# Designing a minibinder for a bacterial HxlR-type protein

The target is a bacterial protein containing an HxlR-type helix-turn-helix (HTH) domain. Its binding site is mostly helical, with a hydrophobic middle bordered by charged residues and a short loop.

Target sequence: MLILIALAAGPGRFSAVARMIPDISKRMLTQTFRDLERDGLIARTVFPTKPPSVEYRLTPLGSALLDPLAHLVGWAEQNHAAIQEARRRFEAGSVPDGKPDAFAPRSSADVSAD

Starting minibinder, 89 residues: HHEEEEEEEEIRILRMIFFLATLQFFLAIRRIDAEEEKSEDVRSRRESVRSVMRAVLSLLATRLVSLFRRQGDEEDARAIERQFRATFQ

This is the structural model for those sequences.
Amino acid sequence: MLILIALAAGPGRFSAVARMIPDISKRMLTQTFRDLERDGLIARTVFPTKPPSVEYRLTPLGSALLDPLAHLVGWAEQNHAAIQEARRRFEAGSVPDGKPDAFAPRSSADVSAD
Amino acid sequence: HHEEEEEEEEIRILRMIFFLATLQFFLAIRRIDAEEEKSEDVRSRRESVRSVMRAVLSLLATRLVSLFRRQGDEEDARAIERQFRATFQ
Repeated sequence: MLILIALAAGPGRFSAVARMIPDISKRMLTQTFRDLERDGLIARTVFPTKPPSVEYRLTPLGSALLDPLAHLVGWAEQNHAAIQEARRRFEAGSVPDGKPDAFAPRSSADVSAD
Repeated sequence: HHEEEEEEEEIRILRMIFFLATLQFFLAIRRIDAEEEKSEDVRSRRESVRSVMRAVLSLLATRLVSLFRRQGDEEDARAIERQFRATFQ
């Protein structure tokens, strides 16, 4: 929310975005921002301060890209009860009463015991 | 031929998607964690978001690592793996 809001409402700083993602590579973040700028999804502004400062903002196209990703998160949230129920069924079916479960996945240890 | 150019473009697209999806995950978790009520519904929504996004990000990370290693970019491959692990720590 905070970094996306900062980008949507106006310029954001490179370091502010980096703080959202733990252990992100500075090189990778720089490359990602360059690619986003090249594709017209964010815009960069360089201010003539001492030293010069750089700010990034979402373009209208960049904001539109975030909608599909927000829908993915929304799907997971909306379907939480169905997912929880499916997990319960799977766990109950994968714990046999001393008999093999025909649908239990084989471990790599079981395969290598040939 | 365009095969190398297509692979580099796939890397760029996946890197952008991996970054943005990771960001959306953290924003969603922060939104859910900011709710004052700690009901079972809140916990279930949080777990669902975490579980689904871990699966999605795992698939993206796996493909991206494979592509980086095919191009000899071992440092970038390890950076993706480290970021994924840290996200779900």

The binder's first helix meets the hydrophobic middle, its second runs along the target helix carrying V73, E77 and H80, and its third lies by the target stretch from I21 to M28. Each round changes binder residues in the reference, the best design so far, and is compared with it. All structures and outcomes here are model predictions, untested at the bench.

## Round 1: R15T, T22I, S44L

For the R15T/T22I/S44L variant, the interface is predicted to bind far worse. In the reference, R15 forms a salt bridge with target D35 and a hydrogen bond with target T32, T22 rests on target I21, and S44 hydrogen-bonds to target H80 and Q84. Losing polar links may be the cost, but the variant cannot be placed reliably. The starting design remains the reference.

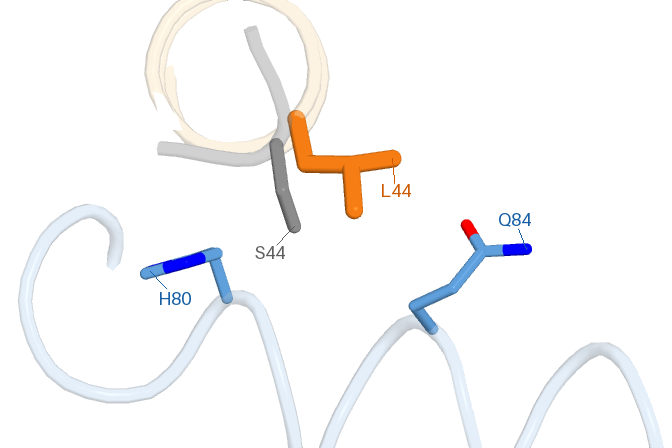
S44L beside target H80 and Q84, with the old side chain gray, the new one orange and target residues blue. The close-ups each come from a single predicted structure, whose polar contacts are dashed; only those that persist from model to model count as bonds in the text.

## Round 2: R45L, M53Y

Predicted affinity following R45L and M53Y turns out much lower. Both sit in the second helix, where R45 pairs with target E77 and M53 lies against target L72 and V73. Leucine cannot keep that salt bridge, but without a dependable structure neither change can be singled out. Both are dropped.

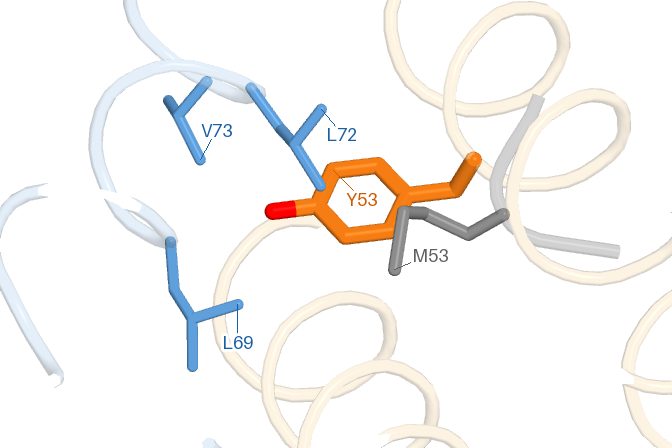
M53Y with target L69, L72 and V73.

## Round 3: S44T, R45H

The S44T/R45H variant's modelled binding underperforms the reference. T44 touches target Q84 without serine's hydrogen bonds, and H45 touches target E77 without arginine's salt bridge. Binder D41 and S48 lose hydrogen bonds too, suggesting a loosened polar network along the second helix. The reference stands.

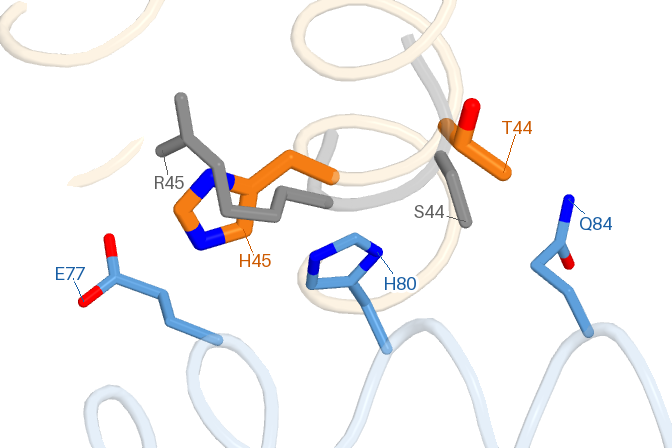
R45H and S44T near target E77, H80 and Q84.

## Round 4: Q24R, I80V, A86M

With Q24R, I80V and A86M, the interface is expected to bind worse. R24 adds target A70 to glutamine's contact with target L69, but a charge probably suits that nonpolar patch poorly. In the third helix, V80 still meets target M28, while M86 keeps target D23 and loses target P22. None is kept.

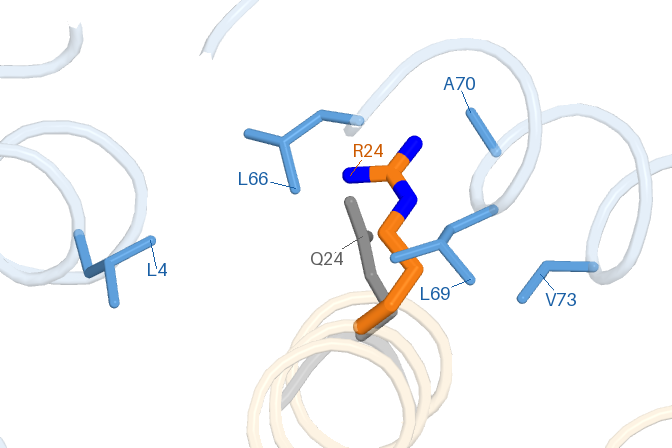
Q24R among target L4, L66, L69, A70 and V73.

## Round 5: Q24M, A55L

Computed affinity following Q24M and A55L is higher. Where glutamine meets only target L69, M24 spreads across target L4, L66, L69 and A70, plausibly because a flexible, nonpolar chain fits among these leucines. Position 55 makes no consistent target contact as either residue, so the contacts point to M24, although the changes are not tested apart. Both enter the reference.

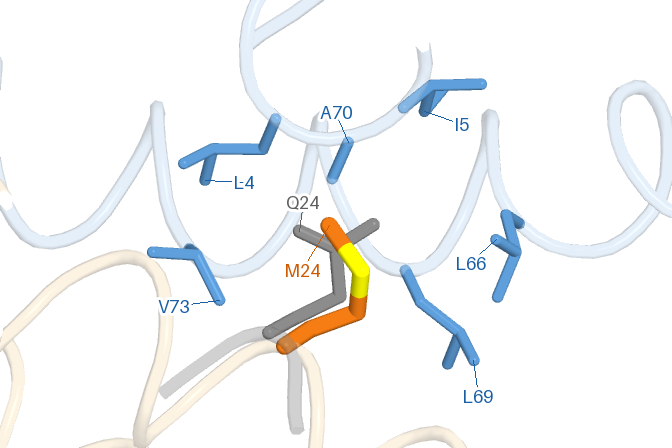
Q24M with target L4, L66, L69 and A70.

## Round 6: R15L, D41S, M53F

The R15L/D41S/M53F variant's predicted binding falls far below the reference. L15 gives up the salt bridge to target D35 and only grazes target M28 and T32, while nearby binder F19 loses target F33 and L36. S41 drops the hydrogen bond to target H80. F53 keeps methionine's partners, making the lost polar links the likelier cause. All are discarded.

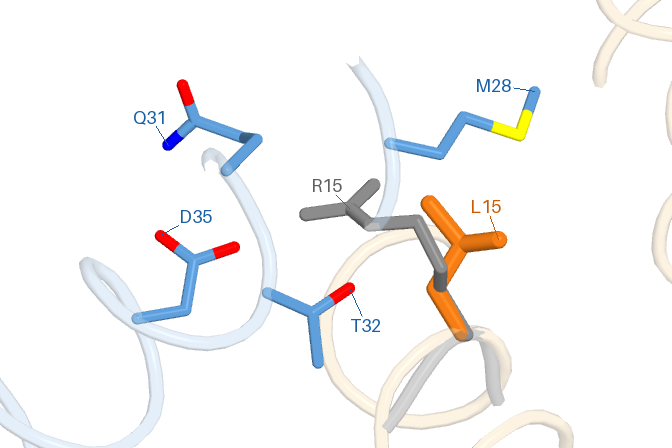
R15L facing target M28, Q31, T32 and D35.

## Round 7: L27R, A28I, D76F

For the L27R/A28I/D76F variant, the modelled interface binds far worse. The binder shifts, and R27 keeps target M20 but loses leucine's hydrophobic contacts with target L4 and V17. F76 lies against target R27 without aspartate's salt bridge. I28 gains a firmer contact with target V73, apparently too little to compensate, and the reference is unchanged.

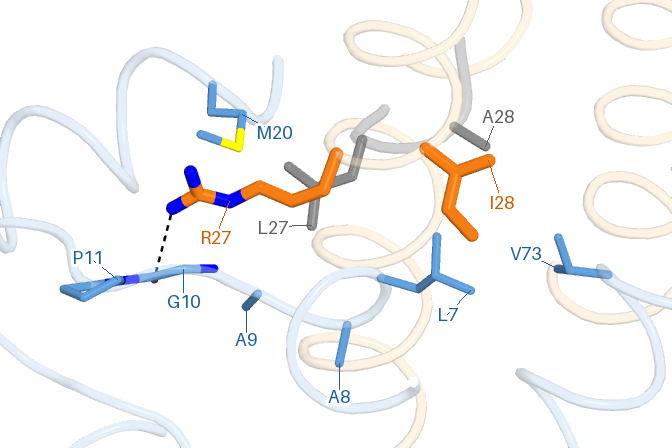
L27R and A28I near target L7, A8, M20 and V73.

## Round 8: R15N, L20V

Affinity following R15N and L20V is predicted to be much lower. N15 hydrogen-bonds to target T32 but cannot replace the salt bridge to target D35. The shorter V20 keeps target L66 and trades target F14 and L65 for L69. Lost charge pairing and shallower packing may both contribute, and neither change is retained.

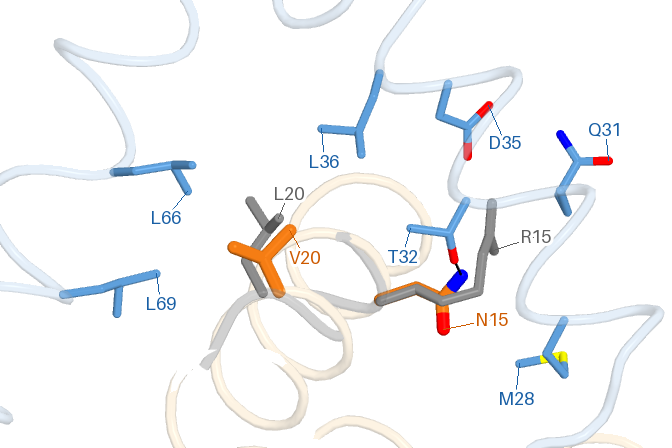
L20V and R15N with target T32, D35, L36, L66 and L69.

## Round 9: L23V, A28S, R45L

The L23V/A28S/R45L variant's computed binding underperforms the reference. V23 holds target V17 but no longer reaches target I21, and S28, like alanine, only brushes the surface. L45 stays against target E77 and H80 without its salt bridge. The losses at 23 and 45 are plausible causes, and the variant is set aside.

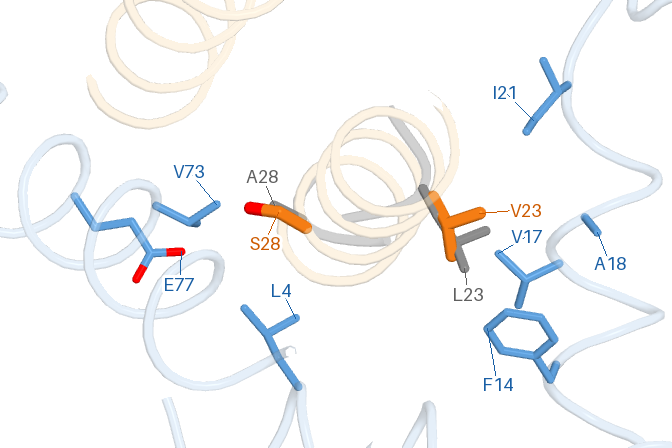
L23V and A28S near target L4, V17, I21, V73 and E77.

## Round 10: M24F, L27E, V56D

With M24F, L27E and V56D, the interface is predicted to bind far worse, and no reliable complex emerges. In the reference, L27 contacts target L4, V17 and M20, and V56 contacts target L72. Carboxylates would probably be costly to bury there, and a rigid ring may fit the leucines around binder position 24 less well. The reference stays.

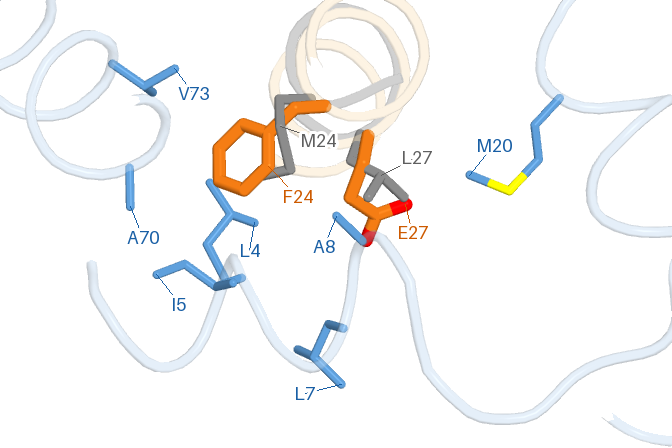
M24F and L27E beside target L4, L7, M20, A70 and V73.

## Round 11: F26R, D41E, M53F

Predicted affinity following F26R, D41E and M53F is essentially unchanged. R26 exchanges packing against target I21 and P22 for a hydrogen bond to the backbone of target M20. E41 loses the hydrogen bond to target H80, and F53 keeps target L72 and V73. These positions may be tolerant, or gains and losses may cancel. Nothing is carried forward.

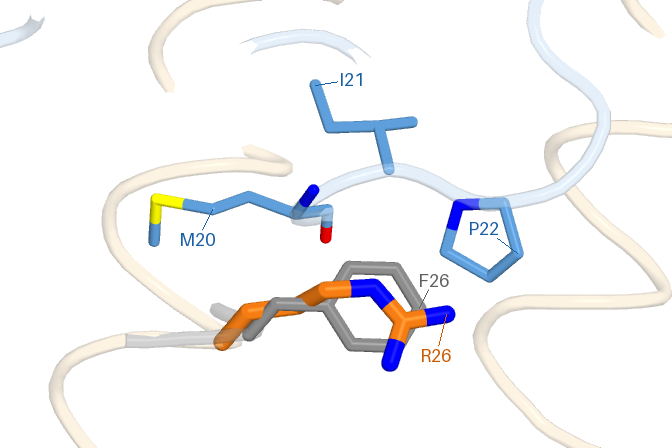
F26R next to target M20, I21 and P22.

## Round 12: M24L, R31I, D76T

The M24L/R31I/D76T variant's expected binding trails the reference. L24 retains target L66 and L69 but lacks methionine's reach to target L4 and A70. I31 swaps a salt bridge with target E77 for contact with target L4 and L7, and T76 loses the bridge to target R27. Any of these could account for the decline, and none is adopted.

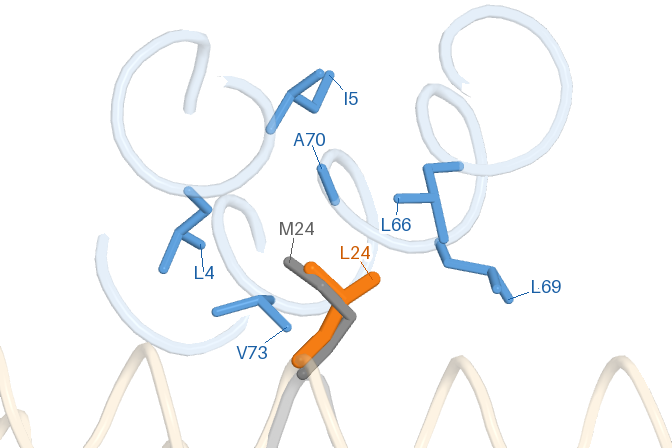
M24L among target L4, L66, L69 and A70.

## Round 13: M16F, F26D, A86F

For the M16F/F26D/A86F variant, the computed interface binds far worse, with no trustworthy placement. In the reference, M16 fits against target D35 and L36, F26 covers target I21 and P22, and A86 sits by target P22 and D23. The new rings may crowd their sites, while aspartate removes a nonpolar cover. The changes are dropped.

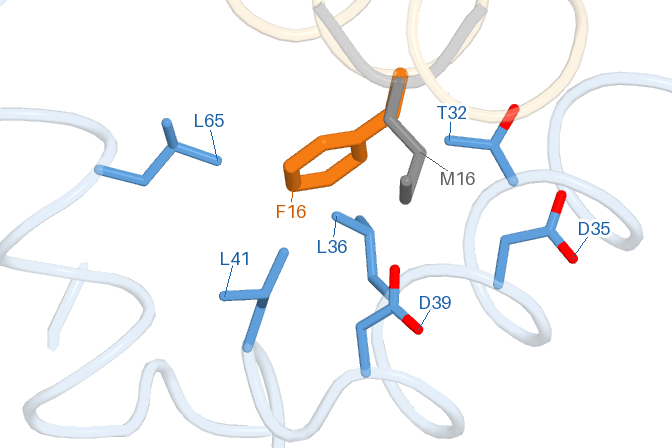
M16F, with the variant overlaid on the reference pose, near target T32, D35, L36 and D39.

## Round 14: R50Y, M53Y, A79D

Modelled affinity following R50Y, M53Y and A79D turns out higher. Whereas A79 scarcely reaches the target, D79 hydrogen-bonds to target S25 and forms a salt bridge with target R27. Y53 keeps target L72 and V73 and adds a hydrogen bond to the backbone of target L69. Position 50 has no lasting contact before or after.

The new polar links probably help, and the result suggests that tyrosine at 53 is not in itself the problem in round 2. All three changes join the reference.

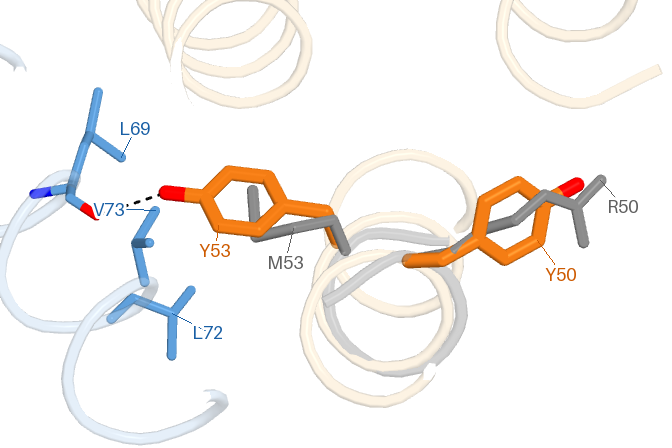
M53Y and R50Y, with target L69, L72 and V73.

## Round 15: M16H, F19W, R82N

The M16H/F19W/R82N variant's predicted binding greatly underperforms the reference, and its position on the target is uncertain. Reference F19 is enclosed by target residues including F14, I24, L29, F33 and L36, a pocket that may be too tight for tryptophan. Histidine puts a polar ring where M16 meets target L36, and asparagine shortens a side chain that touches target D23. None is kept.

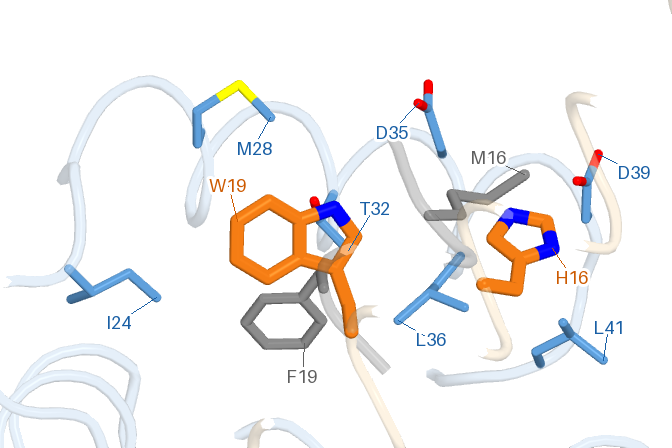
F19W and M16H near target I24, M28, T32, D35 and L36.

## Round 16: M16Q, M24R, Y53F

With M16Q, M24R and Y53F, the interface is expected to bind far worse, and no dependable arrangement is found. Polar side chains replace the methionines that meet target L36 and the patch around target L69, which probably weakens hydrophobic packing. F53 also lacks the hydroxyl that bonds to the target backbone. The reference holds.

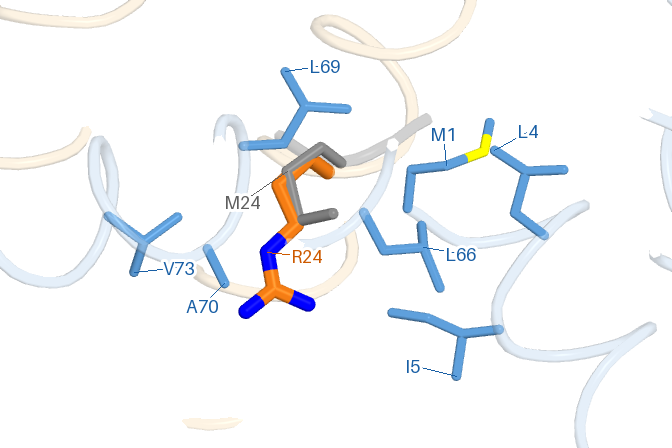
M24R among target L4, L66, L69, A70 and V73.

## Round 17: L23W, L27V, S48R

Computed affinity following L23W, L27V and S48R is higher. The binder settles into a shifted position. W23 keeps target F14 and V17, exchanges target I21 for A18 and L58, and hydrogen-bonds to the backbone of target F14, which leucine's side chain cannot do. V27 keeps target V17 and moves from target L7 to A8. R48 leaves target A76 and H80 for a salt bridge with target E77.

Tryptophan's broad ring and hydrogen-bond donor appear to suit this hollow, and the smaller V27, one turn away, may make room. All three are carried forward.

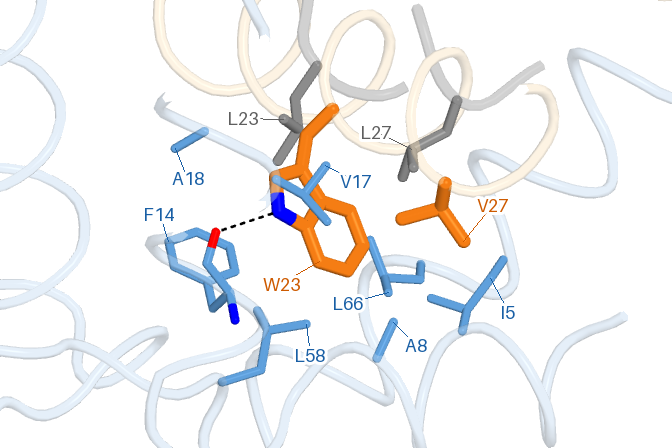
L23W and L27V with target A8, F14, V17, A18 and L58.

## Round 18: R15D, V65S, F84L

The R15D/V65S/F84L variant's modelled binding falls far short of the reference, with no reliable structure. Aspartate replaces the arginine paired with target D35, probably turning attraction into repulsion. Binder V65 and F84 both contact target F103 in the reference, so shrinking them may also loosen the hold on the target's tail. All are discarded.

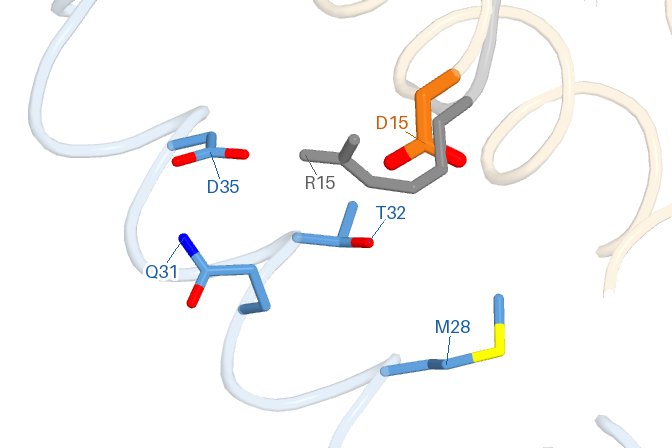
R15D with target M28, Q31, T32 and D35.

## Round 19: W23L, D79A

For the W23L/D79A variant, the interface is predicted to bind far worse. Both changes restore starting residues. L23 touches target L7, V17 and I21, losing the backbone hydrogen bond and the contacts with target F14, A18 and L58. A79 gives up the links to target S25 and R27. This supports W23 and D79 as a pair without dividing the credit, and both stay in the reference.

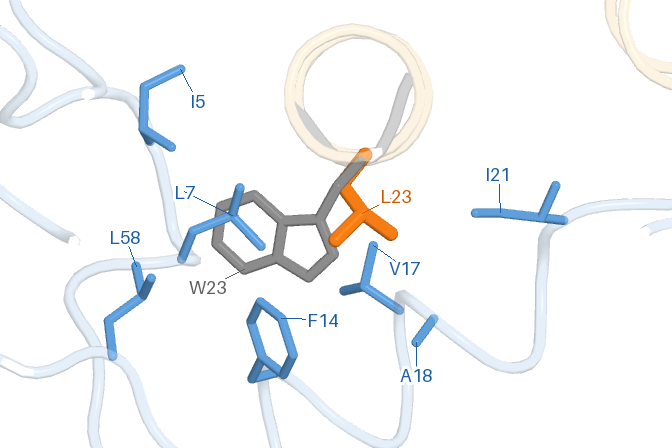
W23L near target L7, F14, V17, A18, I21 and L58.

## The resulting design

The overall best is the round 17 design, which carries L23W, Q24M, L27V, S48R, R50Y, M53Y, A55L and A79D. It is predicted to bind far better than the start, with a confidently modelled interface.

Final sequence: HHEEEEEEEEIRILRMIFFLATWMFFVAIRRIDAEEEKSEDVRSRRERVYSVYRLVLSLLATRLVSLFRRQGDEEDARDIERQFRATFQ

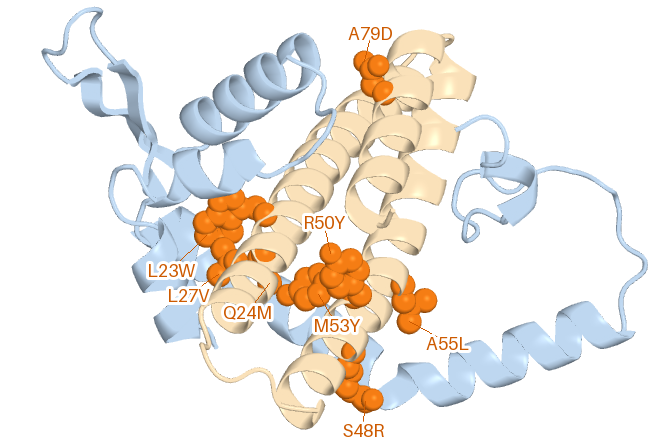
The whole final complex, with the target pale blue, the binder pale orange and side chains that differ from the start as orange spheres.

## What this target wants from a binder

The predictions favor a hydrophobic face on the first helix: F19 in the pocket around target L29 and F33, W23 against target F14 and L58, flexible methionines at 16 and 24, leucine at 20 and a modest nonpolar residue at 27. In the second helix, V52, Y53, L55 and V56 cover the target helix from L72 to I83, although Y53 no longer makes its hydrogen bond. Binder V65 and F84 meet target F103.

Around this core, they favor complementary charges: arginine at 15 for target D35, a basic residue such as R48 for target E77, and aspartates at 76 and 79 for target R27.

Because changes always come in groups, single-position lessons remain inferences. With that limit, the predictions argue against replacing R15 or M16, enlarging F19, shrinking positions 20 or 23, putting charge at 24, 27 or 56, and removing the acids that face target R27.